# Nanobody mutations against adenosylhomocysteine nucleosidase

The target is adenosylhomocysteine nucleosidase from Bacillota: MKLGIIGAMEIEIELLRDDLELQNTLHKAGMDFYQGILHDKEVVLVRSGIGKVNAAICTQILIDQLNVDQIIFTGVAGAIDTTLEVKDIVISTDLVQHDMDASAFGHREVGEIPELDKVSFAADKNLISLAEDIGEEVTKQEDIQVVTGRILSGDQFIANKNKVKELKETFGGFCTEMEGAAVGQVAYLNDTPFVIIRSISDSADEEADISFDEFVKVAASHSYQIVTRMLDRL

The starting nanobody, numbered sequentially along its chain: QVQLVETGGGLVQPGGSLKLSCAASGSSVEKLTWGWYRQAPGKQRELVATMSRKGDTASEDSVKGRFTISRDNAKNTVYLQMNSLKPEDTAVYYCNAFDFFRGGDSYWGQGTQVTVSS

Co-folded model of the target and the binder:
Amino acid sequence: MKLGIIGAMEIEIELLRDDLELQNTLHKAGMDFYQGILHDKEVVLVRSGIGKVNAAICTQILIDQLNVDQIIFTGVAGAIDTTLEVKDIVISTDLVQHDMDASAFGHREVGEIPELDKVSFAADKNLISLAEDIGEEVTKQEDIQVVTGRILSGDQFIANKNKVKELKETFGGFCTEMEGAAVGQVAYLNDTPFVIIRSISDSADEEADISFDEFVKVAASHSYQIVTRMLDRL
Amino acid sequence: QVQLVETGGGLVQPGGSLKLSCAASGSSVEKLTWGWYRQAPGKQRELVATMSRKGDTASEDSVKGRFTISRDNAKNTVYLQMNSLKPEDTAVYYCNAFDFFRGGDSYWGQGTQVTVSS
């Protein structure tokens, strides 16, 4: 069992890399894939870079060249559900690319991926169940809410309350970020189990850049704690 | 090329104080997002204090009321003032800088040892 662990930014993976017993590093496509042992598990840890294209390239290399069997994405996100606050955790059920819009071509839905005829990409039920069990433990002992639900992705840092309302009305879901649905699409095309774990750093409104700046380190630390507890039980 | 160097660690008695310094080069401290972390023997590295680019600060619950992060822009240095030290504060302390606009890079110092003991 070899596990791929992706974060988009250094802050999203650096605590995991500090814990990693490094055995080898592959440099490819401008990314460093750190191979080694983490919590007694064989892992490949990588910073993909921000956005859907970077995440997709990273995910395909993990599957094809590094032969990972499962993928966890860890990182931060902006809340679109009004019940979520900074530090809260979202575990993905499914992911939608909110900025894919080919609807001008014959009544297709916004978010629908052409030729695949899919709007959402489902995360792995076993990885979700594991993360939910850990979330129940965290909620009992921490001032943190952990929810399981839809995550939206797009190549936009969402920082507008009206856009948040539009996204929620159109797609539903709990949070928005810039990578998860690309990971989901690649994993789907390669029959590879995955889950996305996101900690809320902001509310995707007009104060999002200030909130992100204030809370990104805390949110990344909480996402890290969830992932390490998952590693202990995989 | 941001580089960070921590100083100011040492041995201190319980109830005492220390001030850690993190000297930065390669960027101005006000352009970065800052954190202090610590790692006790056998434990995972944990965040203890943060400072935003605007200078807003917070301390984590484990050290709240005792530790304060600050900066001096003229000296290009970030500080951690540690008061009312306890044996459980014994750890290696690391400063960290995050630069979202420089490709999302994060920078660490080498750490400084703080030991709280009689």

Every structure and binding outcome here was computed, and nothing was measured.

Round 1. A58I+F100L was predicted to strengthen binding greatly and became the current lead. In CDR2, A58 had made no lasting contact, whereas the larger I58 lay against the target's helical F215 and V218, a plausible hydrophobic match. In CDR3, F100 had touched target M9, I50 and F212, and L100 kept only F212. Framework Q44 also gained a hydrogen bond to target H39. Neither mutation was tested alone, so the credit could not be divided.

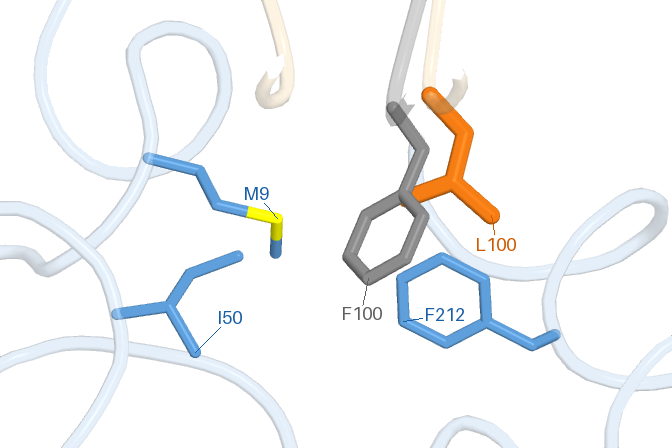
F100L is shown with the old side chain in gray, the new one in orange, and target M9, I50 and F212 in blue. In every panel, a dashed line is a polar contact in that particular model; a bond that most other predictions lack is treated as absent in the text.

Round 2. W34M gave a predicted gain and was carried forward. This CDR1 position only grazed target K217 with either side chain. Elsewhere, binder I58 reached target E214 and binder N96 gained a hydrogen bond to target E14, so the benefit may have been indirect.

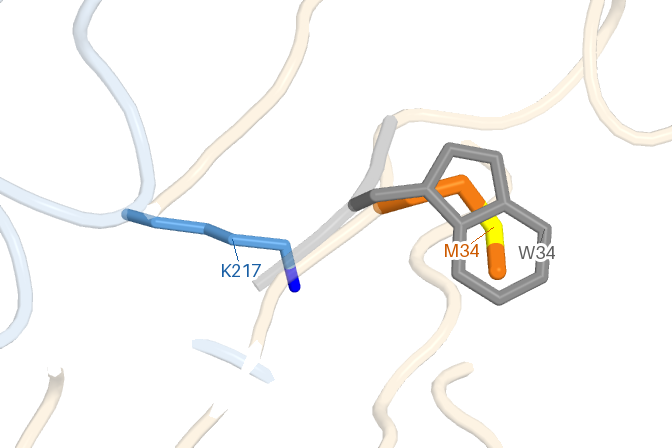
W34M is shown with target K217.

Round 3. R53F was predicted to impair binding severely and was dropped. In CDR2, R53 had held target D213 through a salt bridge, a backbone hydrogen bond and close packing. The variant could not be placed reliably on the target. Phenylalanine cannot pair with a carboxylate as arginine does, which probably contributed.

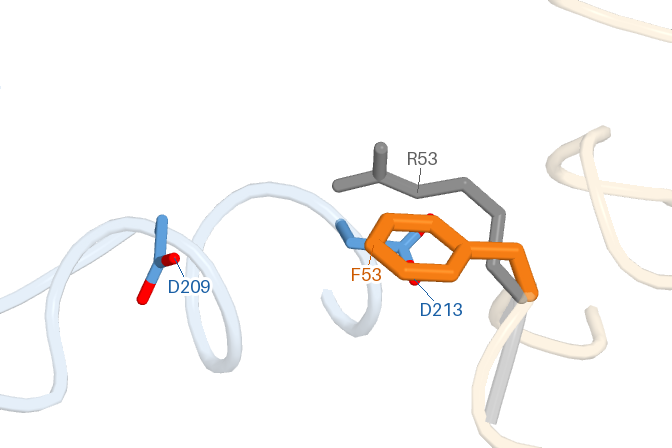
R53F is shown with target D209 and D213.

Round 4. With S52N, predicted binding was much weaker, and serine stayed. Both side chains rested against target D213 and E214, but the CDR2 neighbors K54 and D56 lost their contacts with target I210 and E214, respectively. The longer asparagine may have nudged the loop away from this acidic surface.

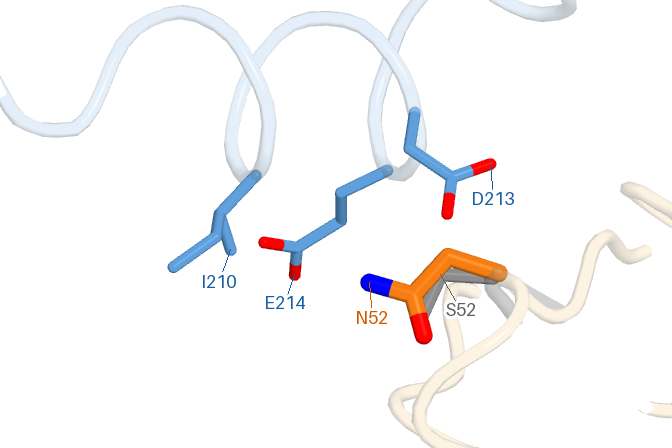
S52N is shown with target I210, D213 and E214.

Round 5. N96F+F98L brought a large predicted loss and was set aside. In the current lead's CDR3, N96 hydrogen-bonded to target E14 and K217, while F98 sat among target M9, I11, F212 and V216. No dependable binding arrangement emerged for the variant. Removing a polar partner for charged residues was a plausible cause, though F98L could also have mattered.

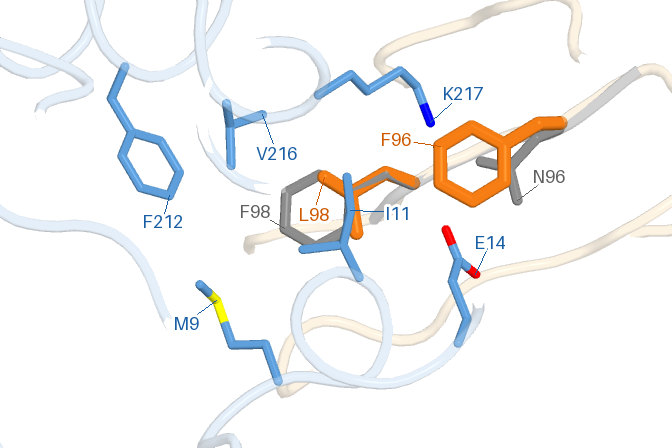
N96F+F98L is shown with target M9, I11, E14, F212, V216 and K217, the variant laid onto the earlier design's pose.

Round 6. G35I+N96L was expected to be a far weaker binder and was not kept. G35 in CDR1 had only brushed target K217, and leucine could not reproduce the hydrogen bonds of N96. The variant's placement was again uncertain. Both hydrophobic replacements of N96 had fared poorly, suggesting a need for polarity, but neither was tested alone.

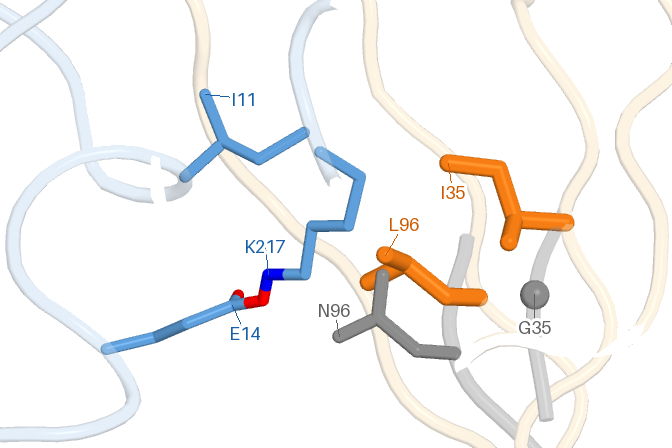
G35I+N96L is shown with target I11, E14 and K217.

Round 7. D105V was predicted to weaken binding sharply and was discarded. D105 in CDR3 had formed a salt bridge with R47 on a target strand, whereas the uncharged valine merely skimmed target E10. A new salt bridge from binder R53 to target D209 apparently did not compensate.

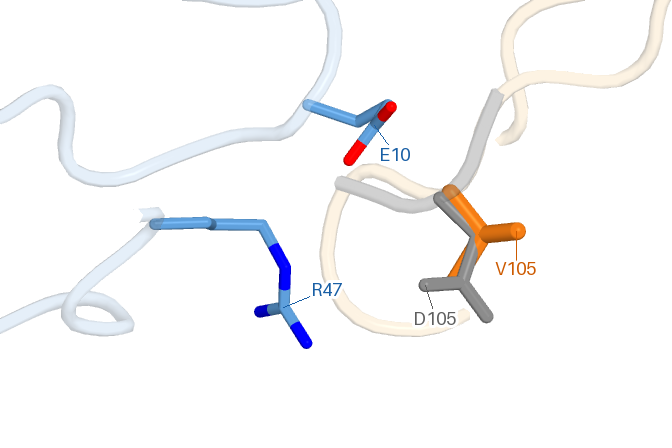
D105V is shown with target E10 and R47.

Round 8. For D105Q, the predicted loss was also large, so aspartate remained. Glutamine hardly touched target E10 and R47, and the backbone of binder G103 lost its hydrogen bond to R47, although binder R53 again paired with target D209. Together with the valine result, this suggested that position 105 needed negative charge and that polarity was not enough.

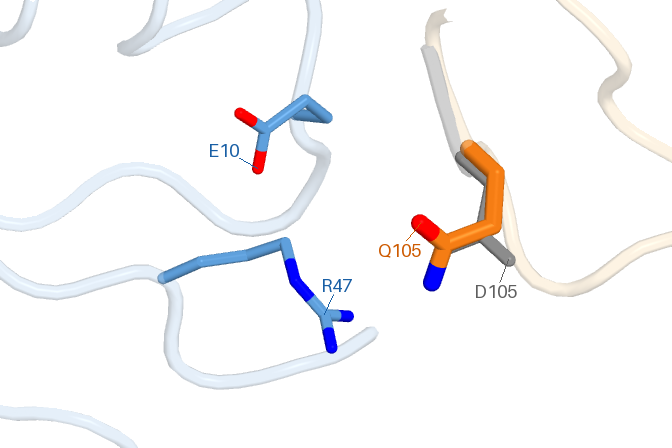
D105Q is shown with target E10 and R47.

Round 9. G103L+D105S was predicted to impair binding, leaving the current lead unchanged. In CDR3, L103 traded glycine's backbone hydrogen bond to target R47 for contact with the target's loop residues M9 and I50, and S105 held no stable contact. Binder N96 lost its bond to target E14, and binder F98 left target M9 and F212. The new hydrophobic contacts may have partly offset the missing salt bridge.

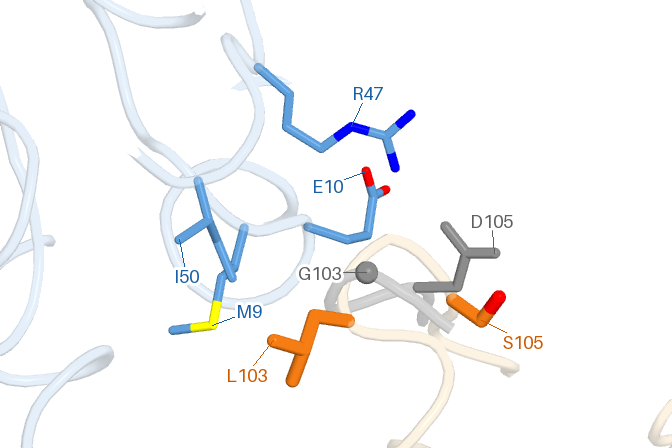
G103L+D105S is shown with target M9, E10, R47 and I50.

Round 10. F98S was predicted to improve binding and became the current lead. Serine gave up the ring's contacts with target M9, I11, F212 and V216 and instead hydrogen-bonded to target K217. Binder G104 also lost its backbone hydrogen bond to target E10. A small hydroxyl side chain beside the lysine seemingly suited this spot better than a bulky ring.

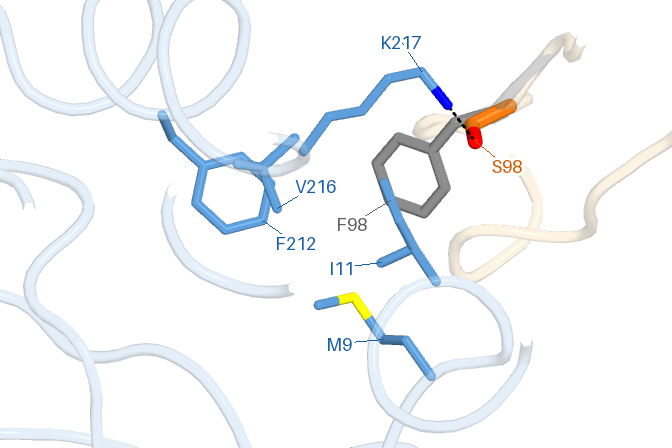
F98S is shown with target M9, I11, F212, V216 and K217.

Round 11. D56S+I58L made predicted binding much weaker and was rejected. In CDR2, S56 replaced a like-charge encounter with target E214 by a hydrogen bond, which looked favorable. L58 still touched target E214 and F215 but no longer V218. Isoleucine's branching may have fitted that helix better, although the two effects could not be separated.

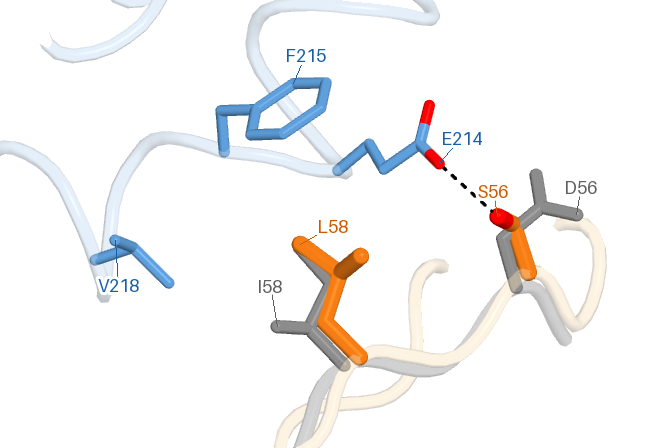
D56S+I58L is shown with target E214, F215 and V218.

Round 12. S98Q led to a large predicted loss, and serine was retained. Glutamine leaned against target I11 and made no hydrogen bond to target K217, while binder N96 lost its bond to target E14. Though polar, glutamine was perhaps too long to preserve this arrangement.

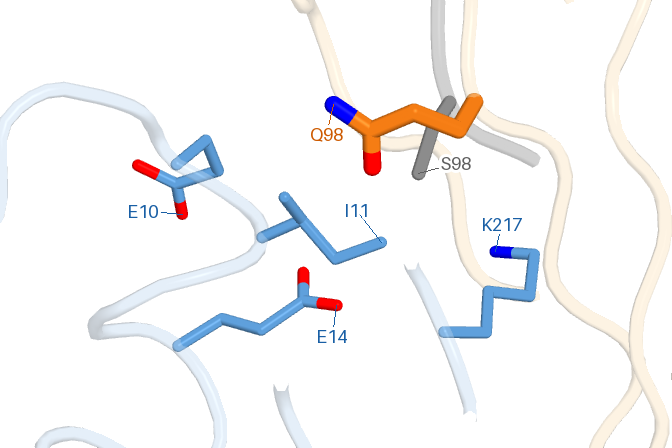
S98Q is shown with target E10, I11, E14 and K217.

Round 13. R53K+G104M was expected to be a weaker binder and was not adopted. K53 kept the packing and backbone hydrogen bond with target D213 but not the salt bridge. In CDR3, G104 had lightly touched target M9, E10 and I11, whereas M104 met target I50. Binder D105 lost its salt bridge to target R47, and binder N96 its bond to target E14. Either mutation could have been responsible.

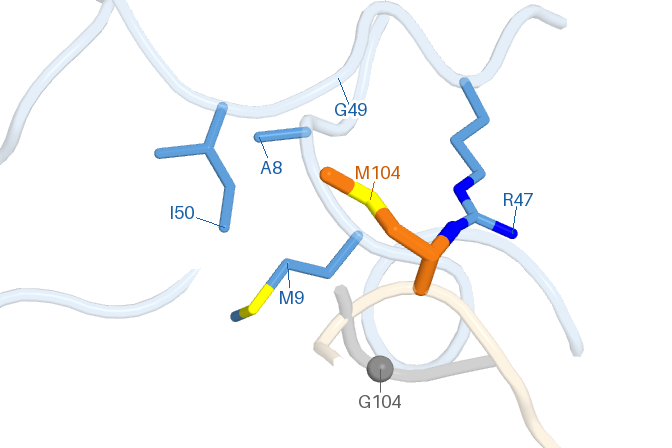
G104M is shown with target A8, M9, R47, G49 and I50.

Round 14. S98I was predicted to weaken binding substantially and was abandoned. Like glutamine, isoleucine contacted target I11 while the hydrogen bonds from binder position 98 to target K217 and from binder N96 to target E14 disappeared. Framework W108 gained contact with target L15, evidently too little to compensate. The shared pattern suggested that serine's small size and hydroxyl both mattered.

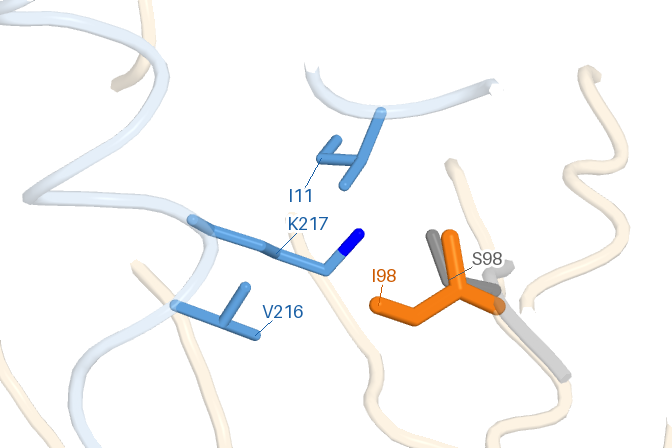
S98I is shown with target I11, V216 and K217.

Round 15. With S106N, predicted binding was far weaker, and the current lead stood. In CDR3, S106 had touched target E10 and hydrogen-bonded to target E14. Asparagine kept both interactions and added packing against target I11 and E14, while binder W108 reached target L15. These contacts did not explain the loss.

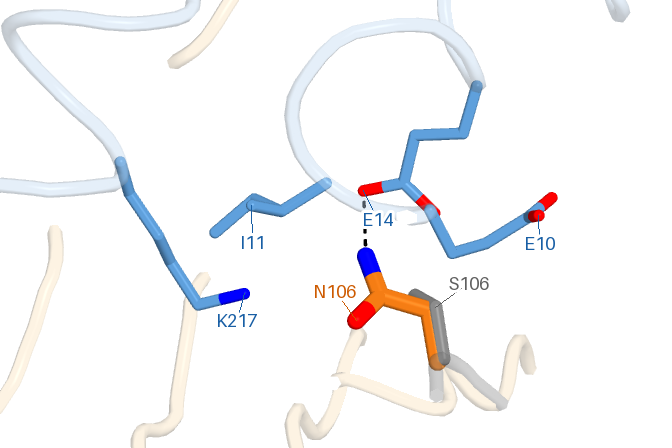
S106N is shown with target E10, I11, E14 and K217.

The best design came from round 10 and carried W34M+A58I+F98S+F100L. It had a confidently modelled interface and was predicted to bind far more strongly than the starting nanobody: QVQLVETGGGLVQPGGSLKLSCAASGSSVEKLTMGWYRQAPGKQRELVATMSRKGDTISEDSVKGRFTISRDNAKNTVYLQMNSLKPEDTAVYYCNASDLFRGGDSYWGQGTQVTVSS

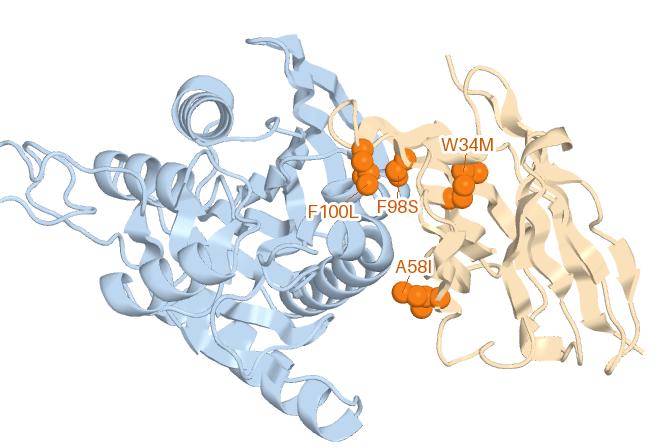
The final complex is shown with the target in pale blue, the binder in pale orange, and the side chains that differ from the start as orange spheres.

Against this target, the predictions favored matched charges: arginine at binder position 53 for target D213, and aspartate at 105 for target R47. They favored compact polar side chains at binder N96, S98 and S106 around target E14 and K217, and serine at 52 beside target D213 and E214. Hydrophobic I58 on target F215 and V218 and L100 on target F212 were favored as a pair, while M34 seemed to help indirectly. Framework Y37, Q44, R45, L47 and W108 also carried the interface but were never varied. The predictions argued against removing either charge pair, enlarging the serines at 52, 98 and 106, and, less conclusively, making position 96 hydrophobic. Extra contacts alone did not reliably bring a predicted gain.